Engineer: The target is a DUF5666 domain-containing protein from an Acidobacteriota bacterium.

Target sequence: MRPNLLTQDMPRLLLGLAIVVAACDGSSPAAPSPYPDVAGAYSGTVVLVVDELGQEPINGTMRIDVTQSGSQVTVSGSMSLFGETEEIGTVTGTINEAGEFMFPGDSFVSEAANDPDCGEHGVTMSLVFSDGTATFGQVVETAECGQFRLNATLTKE

Starting minibinder: NPGGLIIIIVIKDGRHYAKIYPANVDREEAIEEAKEEALEEFEIDEEEIEELEVIVYPMNFFA

Analyst: All the structures and binding effects we discuss are computed predictions, not measurements.

Engineer: Say we put N1S into the binder. Gain, loss, or no real change in binding?

Analyst: No real change is predicted. The binder's terminal N1 has no steady contact with the target, and serine only grazes target E87 and G89. The starting design remains the parent.

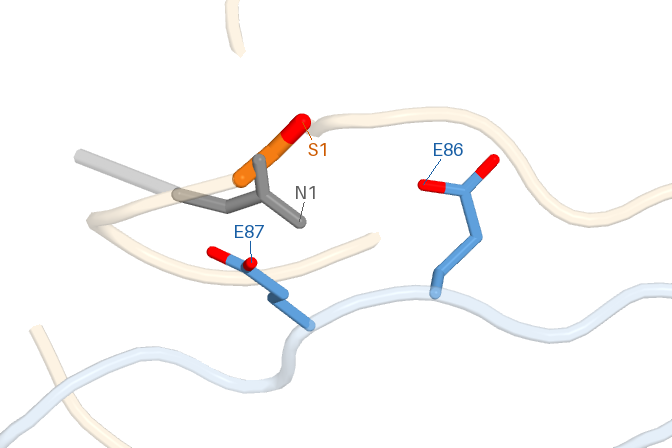
N1S near target E86 and E87, with the old side chain gray, the new one orange and target residues blue. In every panel, a dashed line is a polar contact in that particular model; the discussion ignores those that don't recur across predictions.

Engineer: What would you expect from I9M, F62M and A63I together?

Analyst: Expect roughly unchanged binding. Methionine at 9 keeps isoleucine's contacts with target V50 and L53. In the binder's tail, F62 fills a hydrophobic pocket that includes target V75, I88, V91, F103 and F136, whereas methionine only skims the target. The new isoleucine at 63 meets target T90 and may compensate, but it isn't tested alone.

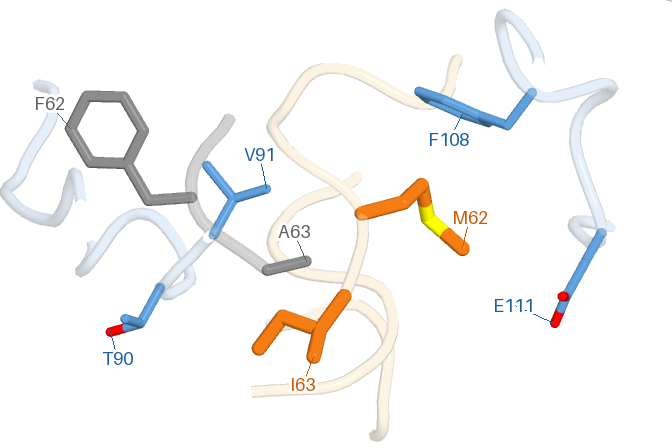
F62M and A63I near target T90, V91 and F108, with the old binder laid onto the new pose.

Engineer: Say what I7V does to the interaction.

Analyst: Nothing notable; the modelled interaction holds. On the binder's first strand, the shorter valine loses target F82 but keeps F148, so that F82 contact seems dispensable.

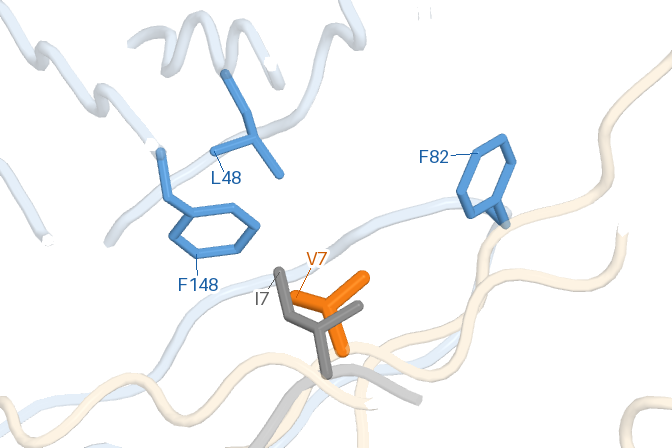
I7V with target L48, F82 and F148.

Engineer: Are I7K, A18P and Y57W likely to hurt the interaction?

Analyst: Yes, the predicted loss is large, and no reliable bound arrangement emerges. In the parent, I7 and A18 touch target F82, while Y57 lies against target V50, T142 and F148. A charge among hydrophobic groups, a proline within a strand or a bulkier ring could each be responsible.

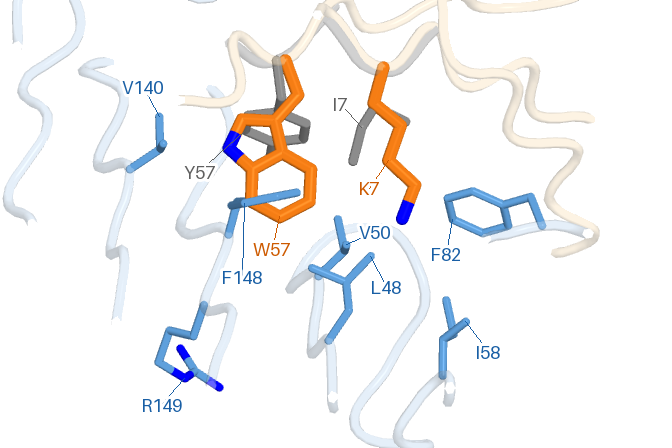
Y57W and I7K near target V50, F82 and F148, with the variant laid onto the parent's pose.

Engineer: Does combining N1G, Y57M and P58R sacrifice binding strength?

Analyst: No, predicted strength is preserved. Position 1 still has no steady partner. Methionine at 57 loses tyrosine's hydrogen bond to the target C145 backbone but sits against target L48 and F148. Arginine at 58 trades proline's seat on target A113, H121 and V140 for a salt bridge with target E111. The exchanges may balance, and the parent stays.

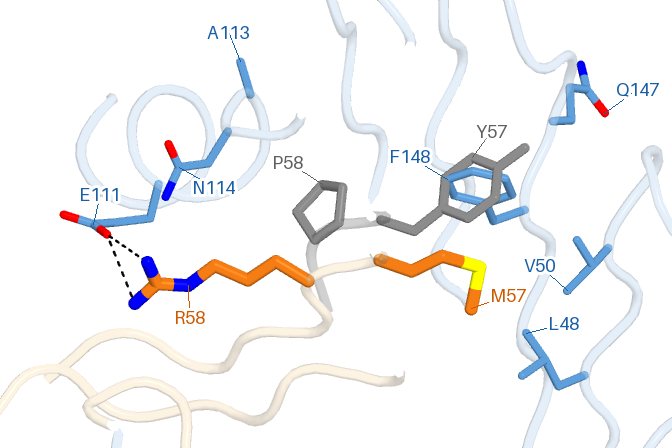
Y57M and P58R with target L48, E111, A113 and F148.

Engineer: True or false: I20F, P58T and N60P together strengthen binding.

Analyst: False; predicted binding is essentially unchanged. On the second strand, phenylalanine at 20 swaps target F82 and E84 for M79 and L81. Threonine at 58 only brushes the area proline occupied. Proline at 60 loses a hydrogen bond to the target V109 backbone but adds contact with target V123.

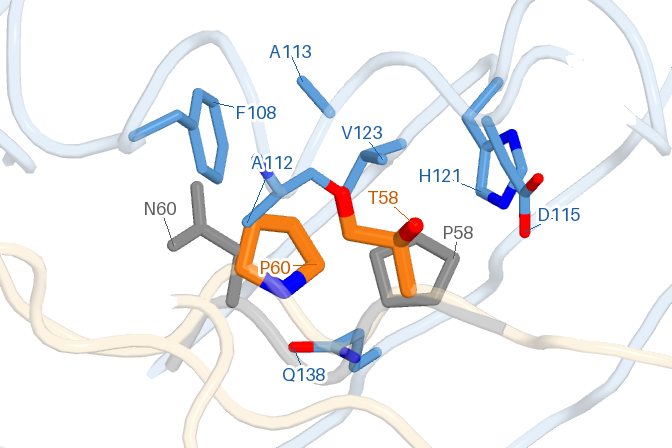
P58T and N60P with target F108, A113, H121 and V123.

Engineer: Say we make N60P alone. Gain, loss, or no real change?

Analyst: A predicted gain, and this becomes the parent. Where asparagine touched target F108 and bonded to V109, proline nestles against F108, V123 and Q138. The backbone of binder F61 also gains a hydrogen bond to target Q138. The rigid ring may steady the tail, and the previous variant's other mutations probably masked that benefit.

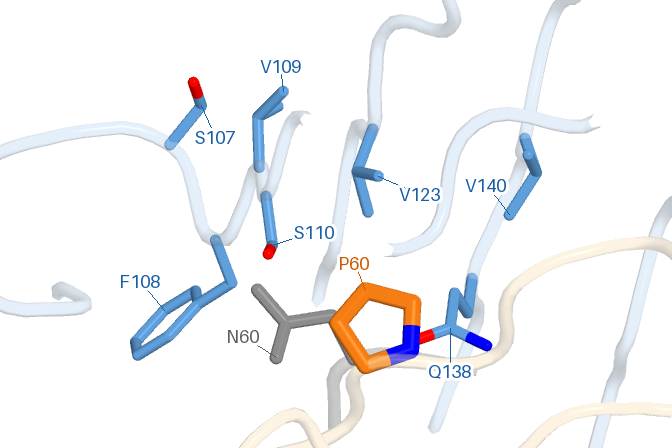
N60P with target F108, V109, V123 and Q138.

Engineer: What would you expect from I9V, I20N and V56R?

Analyst: Expect weaker binding, with the binder shifting position. Valine at 9 leaves target V50 and L53 for F82. Asparagine at 20 hydrogen-bonds to target E86 but gives up M79 and L81. Arginine at 56 forms salt bridges with target D115 and D117, where valine simply touched D115. The polar gains apparently don't repay the lost hydrophobic packing, though no single mutation can be blamed.

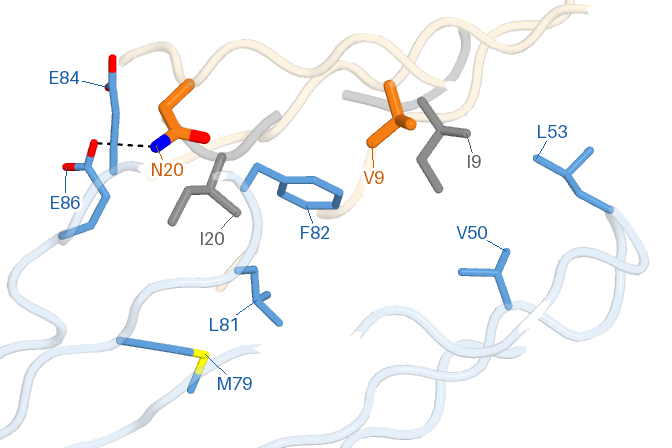
I20N and I9V with target V50, L53, M79, L81 and E86.

Engineer: Say what F62A does to the interaction.

Analyst: It loosens the predicted interaction. Alanine vacates the pocket around target V75, V91, F103 and F136, loses the backbone hydrogen bond with target I88, and just grazes target F108. A methyl group is probably too small to anchor the tail.

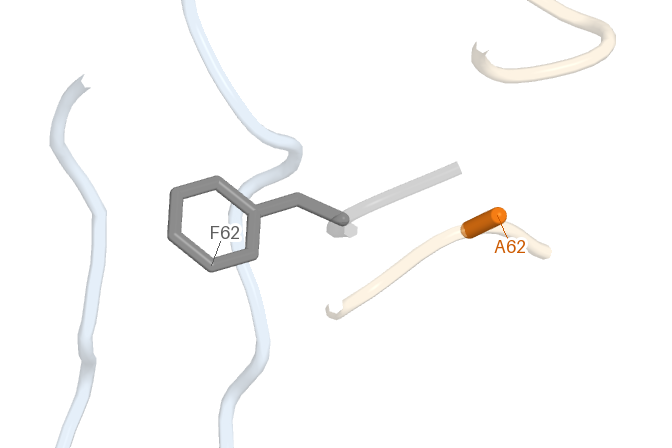
F62A, with the old binder laid onto the new pose and no target residue near enough to draw.

Engineer: Is F62M on its own likely to hurt?

Analyst: Yes, it likely does. Methionine stays near target V75, I88 and V91 but touches them only lightly, and binder F61 loses target M79 and L150. A flexible chain seems a poor substitute for the flat ring. The earlier neutral result with F62M involved another parent and two accompanying mutations.

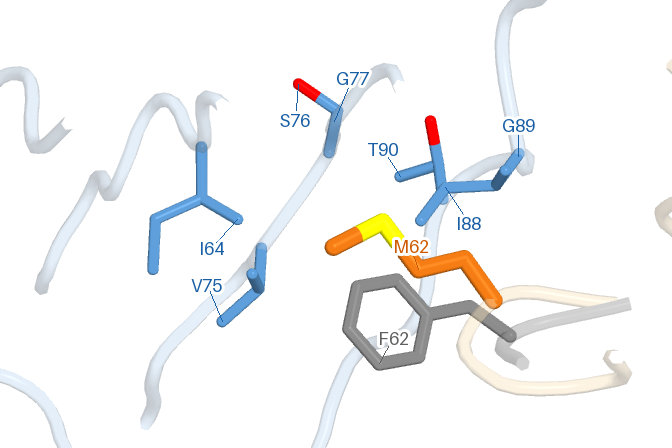
F62M with target V75, I88, G89 and T90.

Engineer: Do N1K, K19R and F62N sacrifice binding strength?

Analyst: Yes, predicted strength falls and the binder shifts. Lysine at 1 loses the hydrogen bond that N1 makes to the target E87 backbone in this parent. Arginine at 19 still touches target E84, but without lysine's salt bridge. Polar asparagine at 62 scarcely reaches target I88 and G89. Given the single mutations there, losing the ring is a plausible cause.

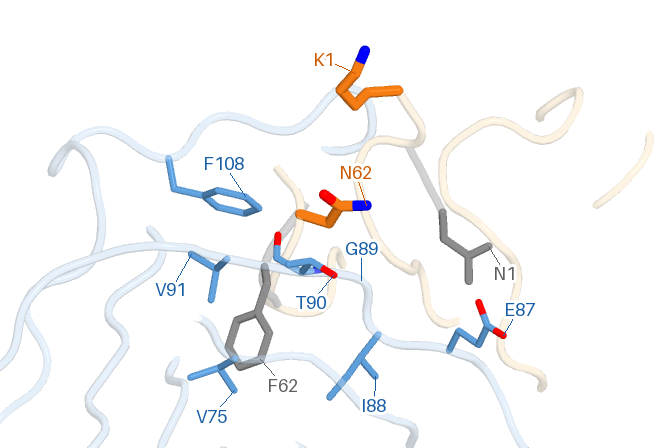
F62N and N1K with target E87, I88, G89 and V91.

Engineer: True or false: I9Y, I20K and I55R strengthen binding.

Analyst: False; computed binding is about the same, although the binder moves. Tyrosine at 9 keeps target V50 and exchanges L53 for I58 and F82. Lysine at 20 replaces hydrophobic packing with a salt bridge to target E86 and hydrogen bonds to the target backbone. Arginine at 55 turns a simple contact with target E52 into a salt bridge and reaches C118, C145 and F148. These acidic edges seem to tolerate positive charge.

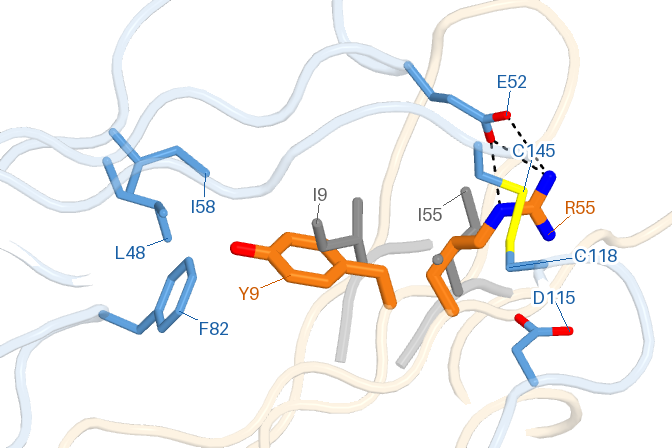
I55R and I9Y with target E52, I58, F82, C118 and C145.

Engineer: Say we introduce I55F. Gain, loss, or no real change?

Analyst: No real change is predicted. On the third strand, phenylalanine rests against target E52 just as isoleucine does, so the extra bulk finds no new partner. The parent still carries only N60P.

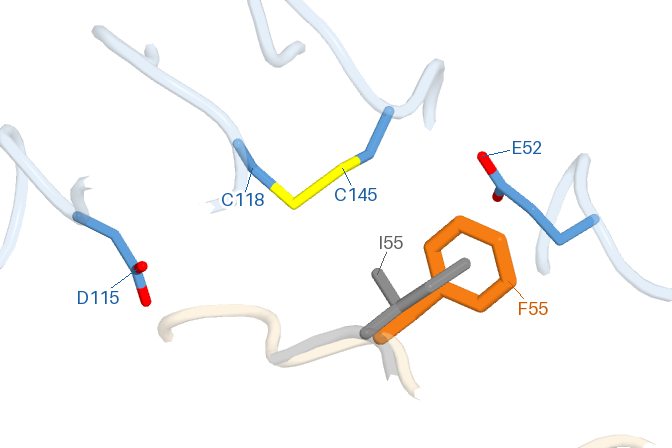
I55F with target E52, D115, C118 and C145.

Engineer: What would you expect from P58Y, P60T and F61W?

Analyst: Expect weaker binding and a shifted binder. Tyrosine at 58 leaves target H121 and V140 for E111. Threonine at 60 touches target V109 instead of F108, V123 and Q138. Tryptophan at 61 keeps target I88 and F136 but extends to V75 and V91, which binder F62 contacts in the parent. Removing both prolines while enlarging that ring may upset the tail's fit.

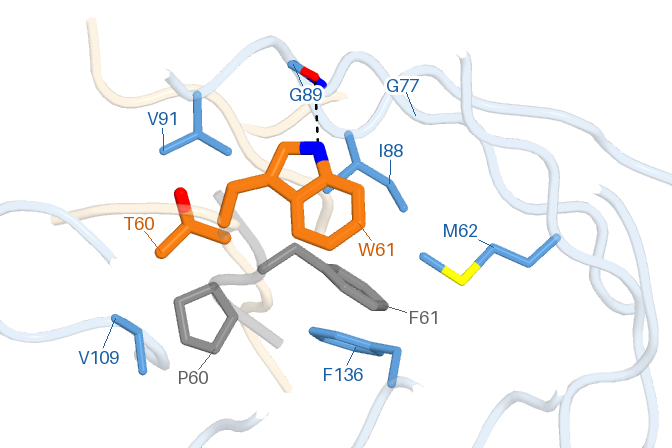
F61W and P60T with target M62, I88, V91, V109 and F136.

Engineer: Say what F62R does to the interaction.

Analyst: It loosens it, according to the prediction. Arginine abandons phenylalanine's pocket and lies against target F108. Burying a charge among target V75, V91 and F103 would presumably be costly.

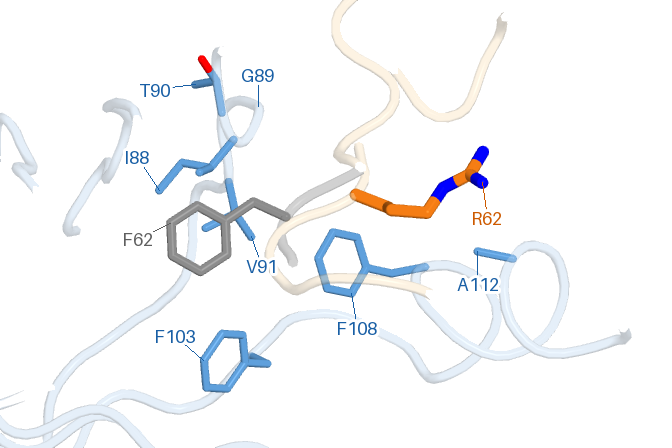
F62R with target I88, V91, F103 and F108.

Engineer: Is H16P likely to hurt the interaction?

Analyst: No, it should help, and it joins N60P in the parent. On the second strand, histidine touches target L53, whereas proline meets target I58. Binder Y17 also gains target F82, although binder E37 comes close to the similarly charged target E84. Better hydrophobic packing on this side may outweigh that repulsion.

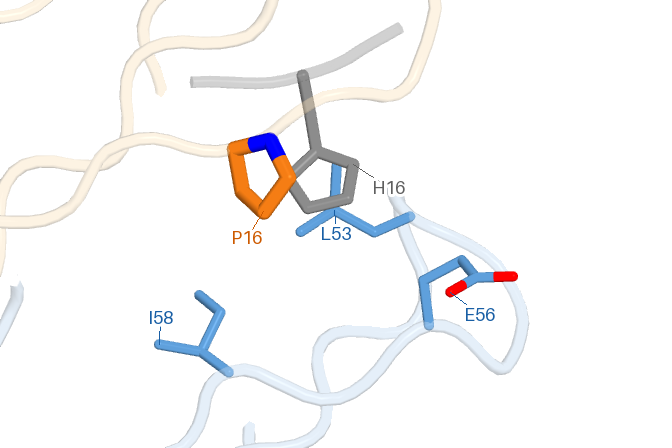
H16P with target L53, E56 and I58.

Engineer: Does P58R alone sacrifice binding strength?

Analyst: Yes, predicted strength drops. Arginine rests on target A112 instead of A113, H121 and V140, and neighboring binder Y57 loses target V50 and T142. The salt bridge with target E111 from the earlier, neutral combination is absent, which may partly explain the difference.

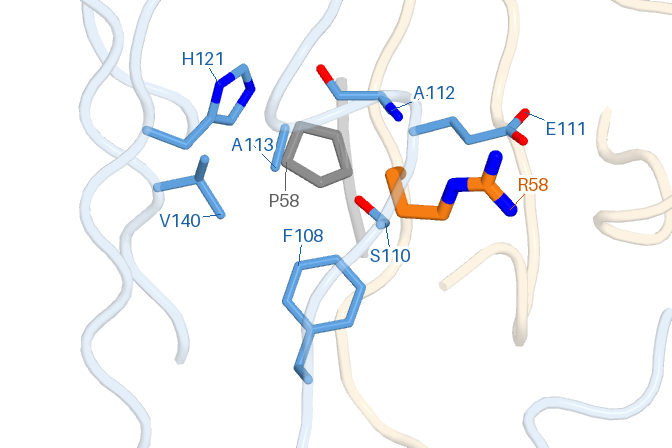
P58R with target A112, A113, H121 and V140.

Engineer: True or false: G4A, P60N and F61I strengthen binding.

Analyst: True, predicted binding improves, and all three are kept. Alanine at 4 grazes target S110 and A113, where glycine had no steady contact. Proline at 60 touches only target V123 in this parent, while the restored asparagine hydrogen-bonds to target F108, H121 and Q138. Isoleucine at 61 keeps target I88 and F136 but loses M79. The smaller neighbor might let asparagine settle better, but the contributions can't be separated.

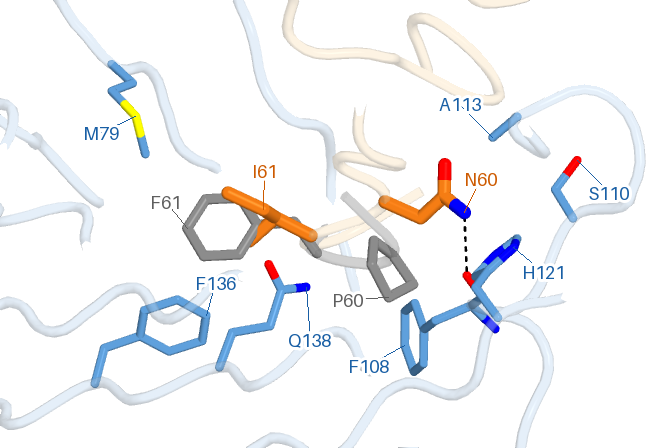
F61I and P60N with target M79, F108, H121, F136 and Q138.

Engineer: Which design is best overall?

Analyst: That last variant, which carries G4A, H16P and F61I relative to the start. It is predicted to bind far better than the starting design, with a confidently modelled interface.

Final minibinder: NPGALIIIIVIKDGRPYAKIYPANVDREEAIEEAKEEALEEFEIDEEEIEELEVIVYPMNIFA

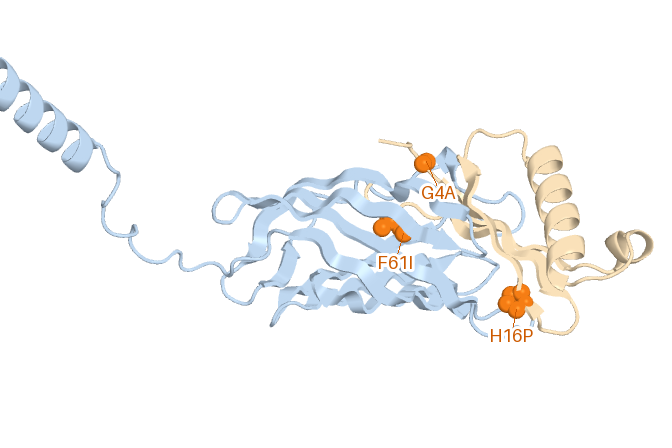
The final complex, with the target pale blue, the binder pale orange and side chains that differ from the start as orange spheres.

Engineer: So what does this target want from a binder?

Analyst: The predictions favor a tail anchored by phenylalanine at 62 in the pocket of target V75, I88, V91, F103 and F136. Beside it, they favor a hydrophobic residue at 61, isoleucine in the best design, and proline at 58 against target H121 and V140. Position 60 depends on context, suiting either a proline that packs or an asparagine that hydrogen-bonds.

Along the binder's strands, they favor largely nonpolar contacts: I7 and Y57 on target F148, I9 and P16 on target I58, and I20 on target M79 and L81. Positions 1 and 55 are forgiving, and added salt bridges at the edges bring no net predicted gain in the combinations tried.

The predictions argue against small, flexible or charged replacements at 62, arginine alone at 58, and combining lysine at 7, proline at 18 and tryptophan at 57.